Target, 2-amino-4-hydroxy-6-hydroxymethyldihydropteridine pyrophosphokinase from Pseudoteredinibacter: MIAAYIGLGGNQGDTQSNLRMALKLIDDNQKCKVIKCSSWYCSKALTLDDEEQADYLNAVCEISTELDAEALLDLLQSIEHELGRVREKRWGARTVDLDILLYGNTDINSERLTVPHPQMQHRNFVILPLLEINSELEIPSIGSLKVLAKALGWEGLQRLNEETL

Starting antibody Fv: VH: EVKLEESGGGLVQPGGSMKLSCVASGFTIKGQYMNWVRQSPEKGLDWVAEIIKLLLVAVTHYAESVKGRFTISRDDSKNSVYLQMNNLRPEDTGIYYCTPMSIEENYWGQGTLVTVSA VL: DVVMTQTPLSLPVSLGDQASISCRSSQSLVYSDGTSFLHWFLQKPGQSPKLLIYKVSERFSGVPERFSGSGSGTDFTLKISRVEAEDLGVYFCSQEYDDVYTFGGGTKLEIK

Predicted complex (target, then binder):
């Protein structure tokens, strides 16, 4: 069993429900188990008017998995596809992005997959939710989660109260 | 011709149990949400439960008023949806409809009457 | 749960009149992308409900252009530009928010 960290996000429609369903599909896989999840985080776009509300929801979760990294990617992509298909058919909306952020302590750089996720160190909507669920995390080849979180701060980001996955 | 046929309703005493069935013909329920919605003069239309099956996993949601008492299920091989109702209350009385409630499949059955009365 | 309040409860009309039905939610139905899952159904006498308008303003296939939906946030309206006999029945708004559906109490459109 390997600890992996999954980024969850959506930018249209019925995002929270889709992401809860995605987590249920991950947890029901015989080789995976959801260990813990962050709160929801809303990304805010700062405009001249400062009236723009968050237009994207993010969370992260820790899973325990027996799948290798490419098999895990296959699972996540199948979940994205199925949720997108059924939600589009229902009311014409699709709102699920699932990313592998970390896979154990490994560095992976293949055609299909780069781990640690290549942009995670620059994104407070990834780093702050990760800090919430594992504050002592060290990111391979990048460094301490705490240091990254301090450098990035909360600009454009709001944690939603009282709501977890 | 598309048809949804609900059955299994009837008279039952408070605290009793009942199982409703819905059989679809003319379209396939596999890969779609299916819902139970009930209707009474006192409460109008009242959503009860939904079910979708994704990657062999049933995902269900329930109205707060029926959580813990009602269980929605499906059998895609029989093109059927079910509602197991336990610990029934007078306020559960109504006509129960089965429906996908979607833009691609906007079909409702004729409903089956459930009466919960002493 | 989100409470949906419809007004009026009964709307007597003459054929050819314009009709307007209001639906108000107890909280905003707007998702982060601006979408609201607010729908309208028509139940004709002796029939089950049928979808009329979805996502506030989108007409379901085969629904005449005389039906239009509008609104945002908590306040939504269904308009019928020229009422015909086939339009008589009970109109329900419904919403979906966070995997929970709720319906308005209904508005009966009937001949005066």
């Amino acid at each position: 069993m390997i600890a992996a960290y999954i980024g969850l996000g959506g930018n249209q429609g019925d995002t929270q429900s889709n992401l809860r369903m995605a987590l249920k599909l991950i947890d029901d896989n015989q080789k995976c188990k959801v260990i813990k999840c962050s709160s929801w985080y809303c990304s805010k776009a700062l405009t001249l008017d400062d009236e723009e509300q968050a237009d994207y929801l993010n969370a992260v979760c820790e899973i325990s998995t027996e799948l290798d990294a490419e098999a895990l990617l296959d699972l996540l992509q199948s979940i994205e596809h199925e949720l997108g298909r059924v939600r589009e058919k229902r009311w014409g909306a699709r709102t699920v992005d699932l990313d592998i952020l970390l896979y154990g302590n490994t560095d992976i750089n293949s055609e299909r997959l780069t781990v640690p996720h290549p942009q995670m160190q620059h994104r407070n909507f990834v780093i702050l939710p990760l800090l919430e669920i594992n504050s002592e995390l060290e990111i391979p080849s990048i460094g301490s989660l705490k240091v990254l979180a301090k450098a990035l701060g909360w600009e454009g980001l709001q944690r939603l109260n009282e709501e977890t996955l | 011709e598309v048809k949804l046929e609900e059955s299994g309703g009837g008279l039952v005493q408070p605290g009793g149990s009942m199982k409703l069935s819905c059989v679809a013909s003319g379209f396939t329920i596999k890969g779609q949400y299916m819902n139970w919605v009930r209707q009474s003069p006192e409460k109008g239309l009242d959503w009860v439960a939904e079910i979708i099956k994704l990657l062999l996993v049933a995902v269900t949601h329930y109205a707060e008023s029926v959580k813990g008492r009602f269980t929605i299920s499906r059998d895609d091989s029989k093109n059927s949806v079910y509602l197991q109702m336990n610990n029934l209350r007078p306020e559960d009385t109504g006509i129960y409809y089965c429906t996908p409630m979607s833009i691609e499949e906007n079909y409702w059955g004729q409903g089956t009457l459930v009466t919960v009365s002493a | 749960d989100v409470v949906m309040t419809q007004t009026p409860l009964s709307l007597p009309v003459s054929l050819g009149d314009q009709a307007s039905i209001s639906c108000r939610s107890s909280q905003s139905l707007v998702y982060s992308d601006g979408t609201s899952f607010l729908h309208w159904f028509l139940q004709k006498p002796g029939q089950s409900p049928k979808l009329l308008i979805y996502k506030v303003s989108e007409r379901f296939s085969g629904v005449p252009e005389r039906f239009s939906g509008s609104g945002s946030g908590t306040d939504f309206t269904l308009k019928i530009s020229r009422v015909e006999a086939e339009d008589l029945g009970v109109y329900f708004c419904s919403q979906e928010y966070d995997d929970v559906y709720t319906f308005g109490g209904g508005t009966k459109l009937e001949i005066k």

The site combined a largely hydrophobic helical patch (Met21, Leu25, Ile79, Val86), a basic stretch running from Arg85 through Arg90 to Trp91, and a polar edge around Gly13, Asp14, Ser17 and Arg20. CDR-H2 of the heavy chain (HC) covered the hydrophobic patch, the light chain (LC) met the polar edge, and both surrounded Arg90 and Trp91. Antibody residues carry HC or LC here, and all others belong to the target. Numbering is sequential along each chain. All structures and binding effects were computed, and none was measured.

The first variant combined HC Gly31Asp in CDR-H1, HC Ile103Glu in CDR-H3 and LC Ser32Ile in CDR-L1. HC Gly31 had only grazed Arg85 and Val86, HC Ile103 had lain against Trp91 with a main-chain hydrogen bond to Arg90, and LC Ser32 had touched Asp55. Predicted affinity increased over the starting design, and all three mutations were carried forward.

HC Asp31 formed a salt bridge with Arg85, although it sat near the like-charged Glu82. HC Glu103 rested on Arg90 and Trp91 and hydrogen-bonded to the backbone of Trp91 and Gly92. LC Ile32 reached Asn11, Tyr56 and Leu57 as well as Asp55. Acids plausibly suited the basic stretch, and isoleucine probably buried more surface, but no single mutation could be credited.

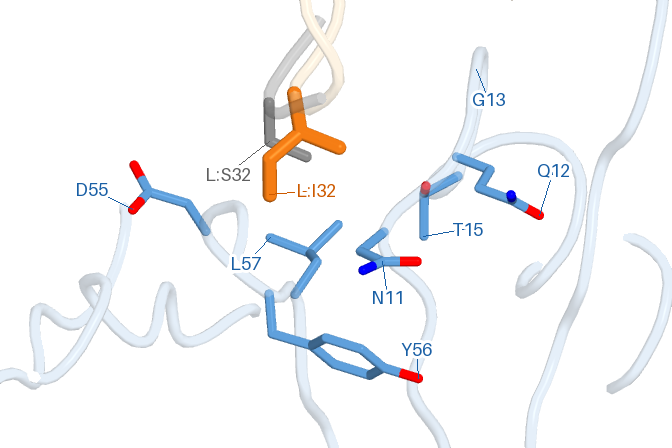
LC Ser32Ile is shown near Asn11, Asp55, Tyr56 and Leu57, with the old side chain gray, the new one orange and target residues blue. In every panel, a dashed line is a polar contact in that particular model; the discussion ignores those that don't recur across predictions.

HC Tyr33Asp replaced a CDR-H1 ring that had contacted Val86, Arg87 and Arg90 and hydrogen-bonded to Arg87. The variant was predicted to bind worse than the best design so far and was dropped. The aspartate made salt bridges with both arginines but no longer reached Val86. Charge pairing apparently did not repay the loss of the ring's broad packing surface.

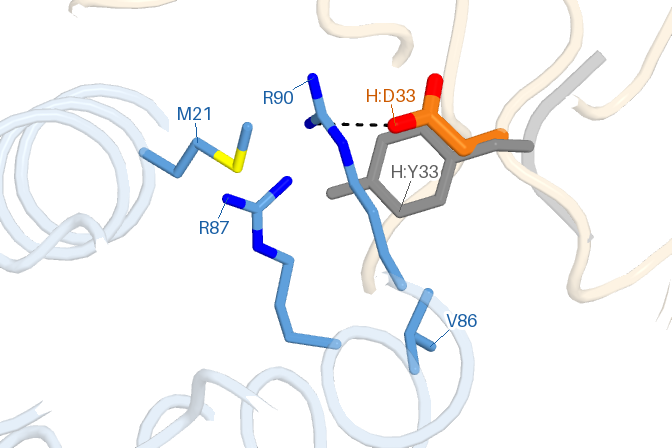
HC Tyr33Asp is shown with Met21, Val86, Arg87 and Arg90.

In CDR-H2, HC Leu55Arg changed a residue nestled against Ile79 and Glu82. The predicted effect was strongly negative, so the leucine stayed. Arginine made a backbone hydrogen bond to Glu82 but no salt bridge, and the Ile79 contact vanished. Despite the nearby acid, this position seemed to need hydrophobic packing.

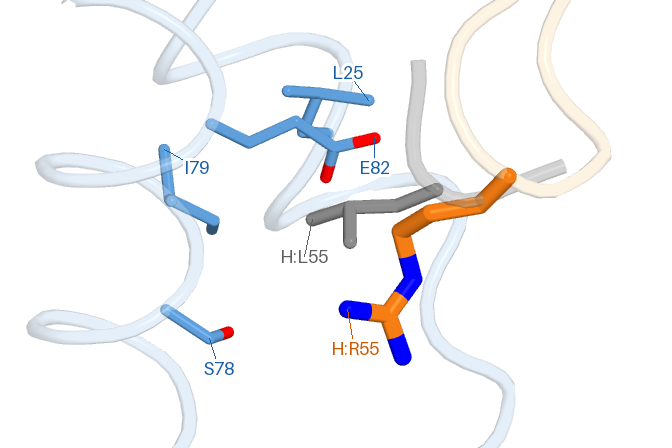
HC Leu55Arg is shown with Leu25, Ser78, Ile79 and Glu82.

HC Tyr33Phe, HC Val57Pro and HC Met101Phe came together. The tyrosine had engaged Val86, Arg87 and Arg90, the CDR-H2 valine had touched Leu25 and Asp28, and the CDR-H3 methionine had only brushed Arg90 and Trp91. The combination was computed to be highly unfavorable and was discarded. The antibody could not be placed reliably on the target, so no contacts explained the result. Proline or the bulkier CDR-H3 residue may have distorted a loop.

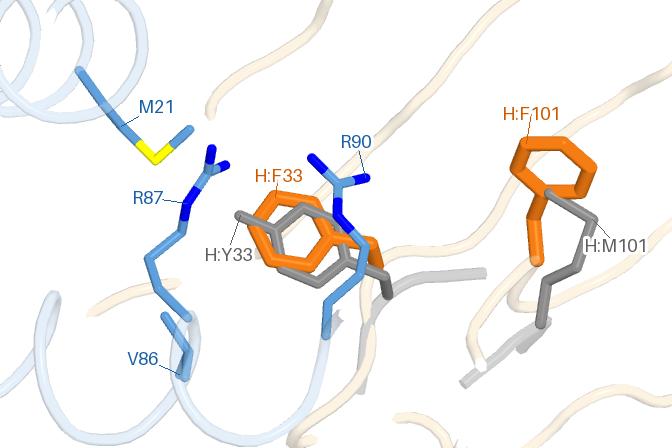
HC Tyr33Phe and HC Met101Phe are shown with Met21, Val86, Arg87 and Arg90.

LC Tyr54Phe removed the hydroxyl from a framework residue flanking Trp91. Predicted affinity was essentially unchanged, and the tyrosine was retained. Phenylalanine kept the same contact, suggesting that the hydroxyl contributed little.

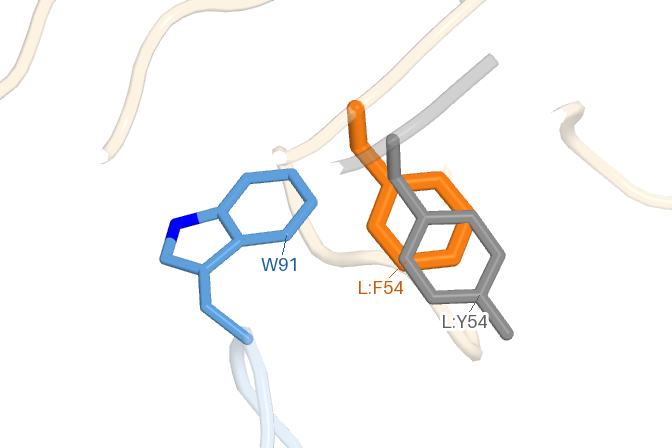
LC Tyr54Phe is shown beside Trp91.

LC Tyr31Trp enlarged a CDR-L1 ring that had covered Gly13 and Asp14. The mutation was predicted to weaken binding and was not kept. Tryptophan touched the same residues, while LC Asp98 now lay near Asp14. Repulsion between those acids may have contributed, but the contacts gave no clear explanation.

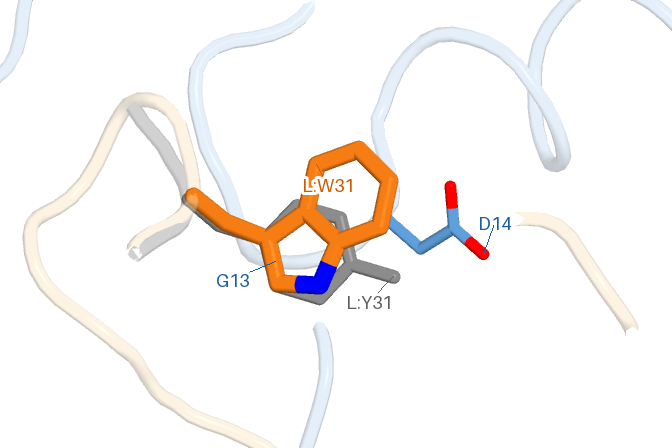
LC Tyr31Trp is shown with Gly13 and Asp14.

HC Leu55Val shortened the side chain that had met Ile79 and Glu82. Predicted affinity decreased sharply, and the leucine again stayed. Valine still touched Glu82 but fell short of Ile79. Arginine had lost the same contact, so nonpolar reach to Ile79 probably mattered more than hydrophobicity alone.

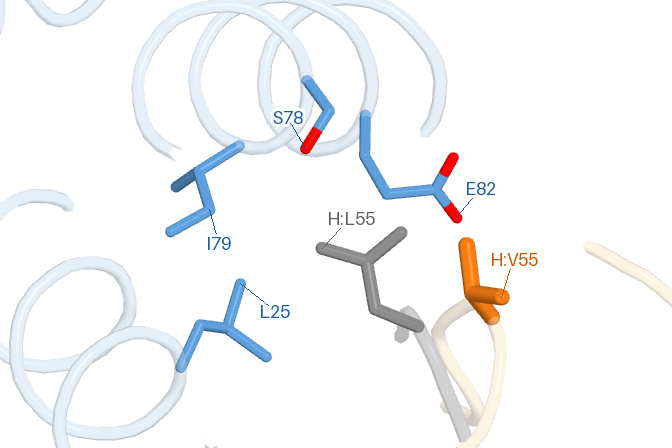
HC Leu55Val is shown with Leu25, Ser78, Ile79 and Glu82.

LC His39Trp altered a CDR-L1 residue that had leaned on Trp91. It was computed to be unfavorable and was set aside. The new ring made no lasting target contact. LC Leu51 also lost Trp91, and LC Phe37 lost Asp14 and Arg94. Although contacts appeared elsewhere, the extra bulk likely disturbed the pocket around Trp91.

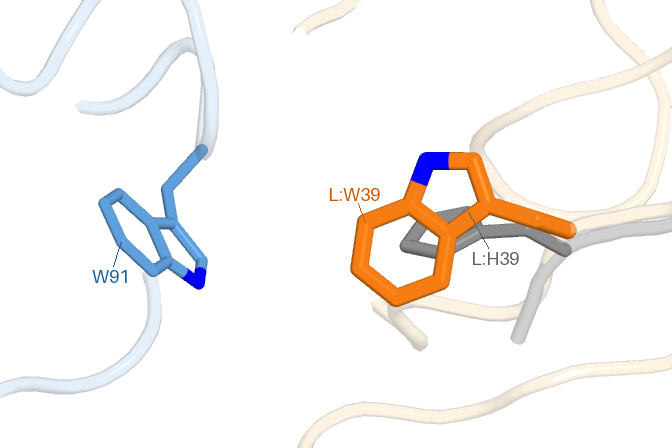
LC His39Trp is shown beside Trp91.

Another variant joined HC Tyr33Asn, HC Ser102Thr and LC Asp99Asn. The tyrosine had spanned Val86, Arg87 and Arg90, the CDR-H3 serine had touched Arg90, and the CDR-L3 aspartate had hydrogen-bonded to Ser17 while lying near Asp14. It was predicted to bind far worse than the best design so far and was dropped. The modelled complex was too uncertain for contacts to be read. Losing both a ring and an acid near the target's arginines may have been costly, but the effects could not be separated.

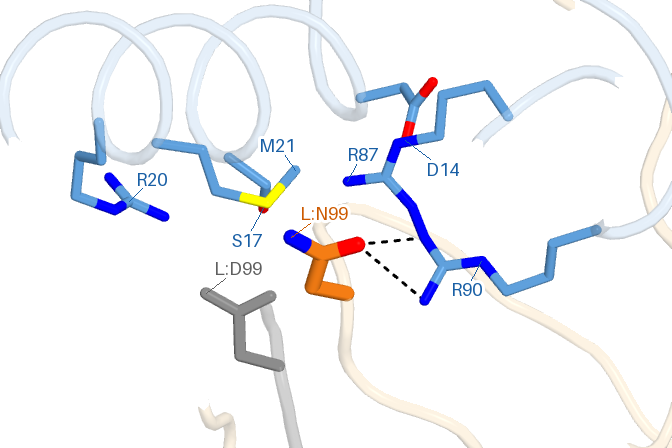
LC Asp99Asn is shown with Asp14, Ser17, Arg20 and Arg87.

HC Tyr33Phe was then made alone, at the ring that had lain across Val86, Arg87 and Arg90 with a hydrogen bond to Arg87. The predicted effect was about neutral, and the tyrosine remained. Phenylalanine gave up the hydrogen bond, preserved the packing and added Met21. The ring thus seemed more important than the hydroxyl, and the earlier setback involving this mutation probably depended on HC Val57Pro, HC Met101Phe or both.

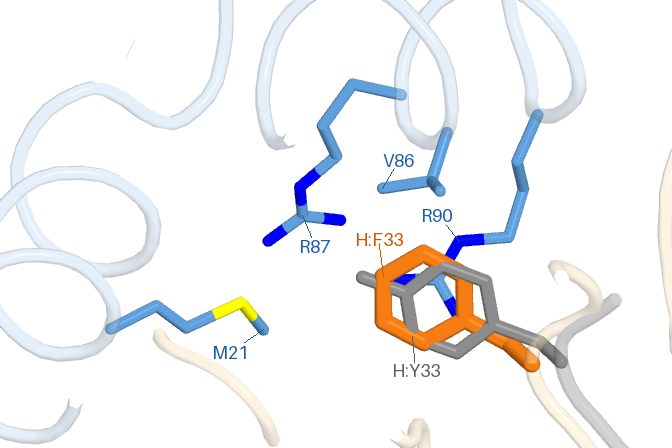
HC Tyr33Phe is shown with Met21, Val86, Arg87 and Arg90.

Next, HC Tyr33Phe, over the same target residues, was combined with LC Asp33Glu and LC Tyr101Leu. The CDR-L1 aspartate had touched Gln12 and hydrogen-bonded to the Gly13 backbone, and the CDR-L3 tyrosine had hydrogen-bonded to Arg90. The set was predicted to weaken binding and was not adopted. HC Phe33 packed as it had alone and LC Glu33 kept the aspartate's contacts, but LC Leu101 scarcely reached Arg90. The lost hydrogen bond to Arg90 was the likeliest cause, though no variant isolated it.

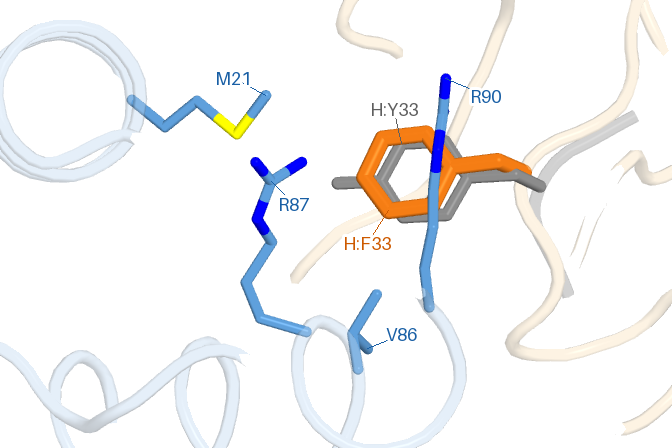
HC Tyr33Phe is shown among Met21, Val86, Arg87 and Arg90.

LC Asp99His replaced the acid that had hydrogen-bonded to Ser17 close to Asp14. Predicted affinity decreased greatly, so the aspartate was kept. Histidine lay against Ser17 and Met21 without the hydrogen bond, and LC Glu96 lost its own bond to Trp91. A small acid near Ser17 and Arg20 was apparently worth any repulsion from Asp14.

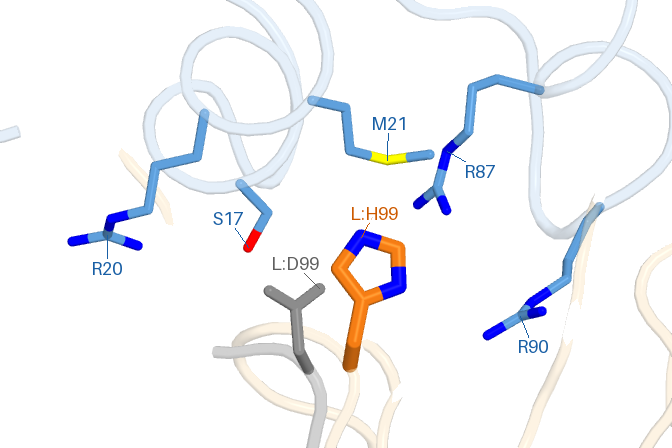
LC Asp99His is shown with Ser17, Arg20, Met21 and Arg87.

HC Glu103Ala, LC Tyr31Arg and LC Asp33Trp formed the next variant. The glutamate had contacted Arg90 and Trp91 and bonded to the backbone of Trp91 and Gly92, the tyrosine had covered Gly13 and Asp14, and the aspartate had met Gln12 and the Gly13 backbone. The predicted effect was negative, and none was carried forward. LC Arg31 formed a salt bridge with Asp14, LC Trp33 spread over residues including Asn11, Tyr56 and Leu57, and HC Ala103 touched Trp91 with a main-chain bond to Arg90. The gains may not have offset the hydrogen bonds that both acids had made to the target backbone.

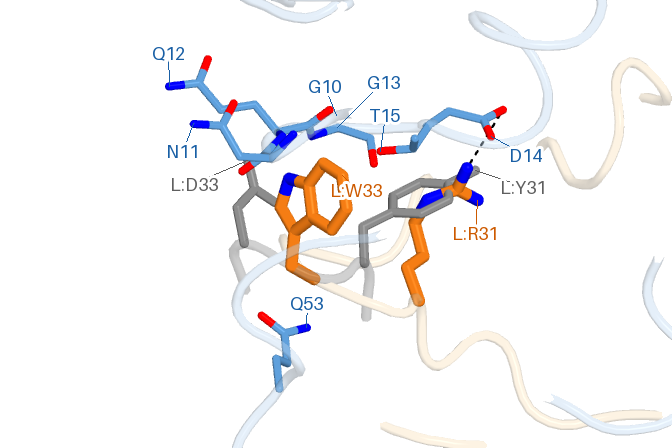
LC Asp33Trp and LC Tyr31Arg are shown with Asn11, Gln12, Gly13, Asp14 and Thr15.

HC Leu54Val trimmed a CDR-H2 residue that had sat among Met21, Leu25 and Val86. The variant was predicted to bind better and became the best design so far. Valine kept Leu25 and Val86 and exchanged Met21 for Glu82. HC Asp31 was no longer close to Glu82 and kept its salt bridge to Arg85, though it packed less there, and HC Tyr33 lost Val86. The smaller side chain may have let the loops settle with less charge repulsion.

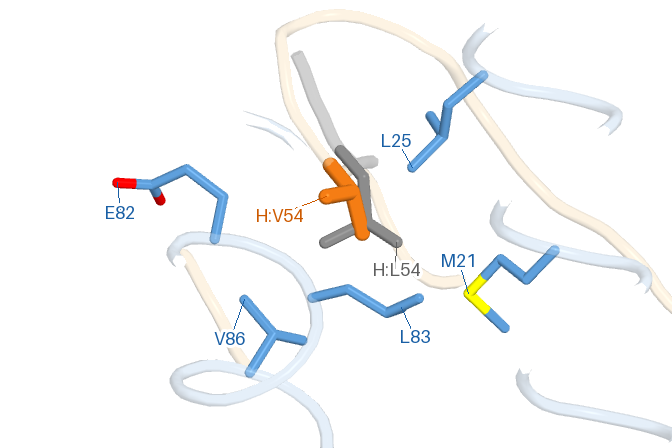
HC Leu54Val is shown with Met21, Leu25, Glu82, Leu83 and Val86.

The best design overall carried HC Gly31Asp, HC Leu54Val, HC Ile103Glu and LC Ser32Ile. It was predicted to bind far better than the start, and its interface was modelled with confidence.

Final sequence: VH: EVKLEESGGGLVQPGGSMKLSCVASGFTIKDQYMNWVRQSPEKGLDWVAEIIKVLLVAVTHYAESVKGRFTISRDDSKNSVYLQMNNLRPEDTGIYYCTPMSEEENYWGQGTLVTVSA VL: DVVMTQTPLSLPVSLGDQASISCRSSQSLVYIDGTSFLHWFLQKPGQSPKLLIYKVSERFSGVPERFSGSGSGTDFTLKISRVEAEDLGVYFCSQEYDDVYTFGGGTKLEIK

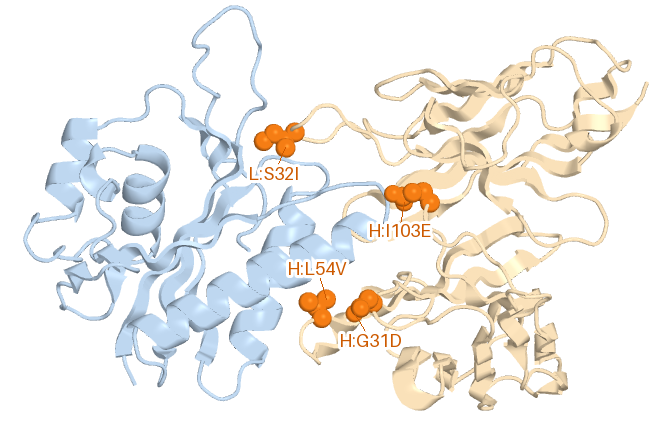
The whole final complex is shown with the target pale blue, the antibody pale orange and the side chains that differ from the start as orange spheres.

On the helical patch, the predictions favored closely sized aliphatic residues: valine at HC 54 and a leucine reaching Ile79 at HC 55. Over Arg87 and Arg90 they favored an aromatic ring at HC 33, either tyrosine or phenylalanine. Either ring also served at LC 54 beside Trp91, while LC 39 was better left as histidine and LC 99 as aspartate. Acids at HC 31 and HC 103, facing the basic stretch, were favored as a group with isoleucine at LC 32, and the hydrogen bond from LC Tyr101 to Arg90 appeared worth keeping. The predictions argued against tryptophan at LC 31 or LC 39, against shortening HC 55, and against trading packing for charge at HC 33 or HC 55, even with an opposite charge nearby.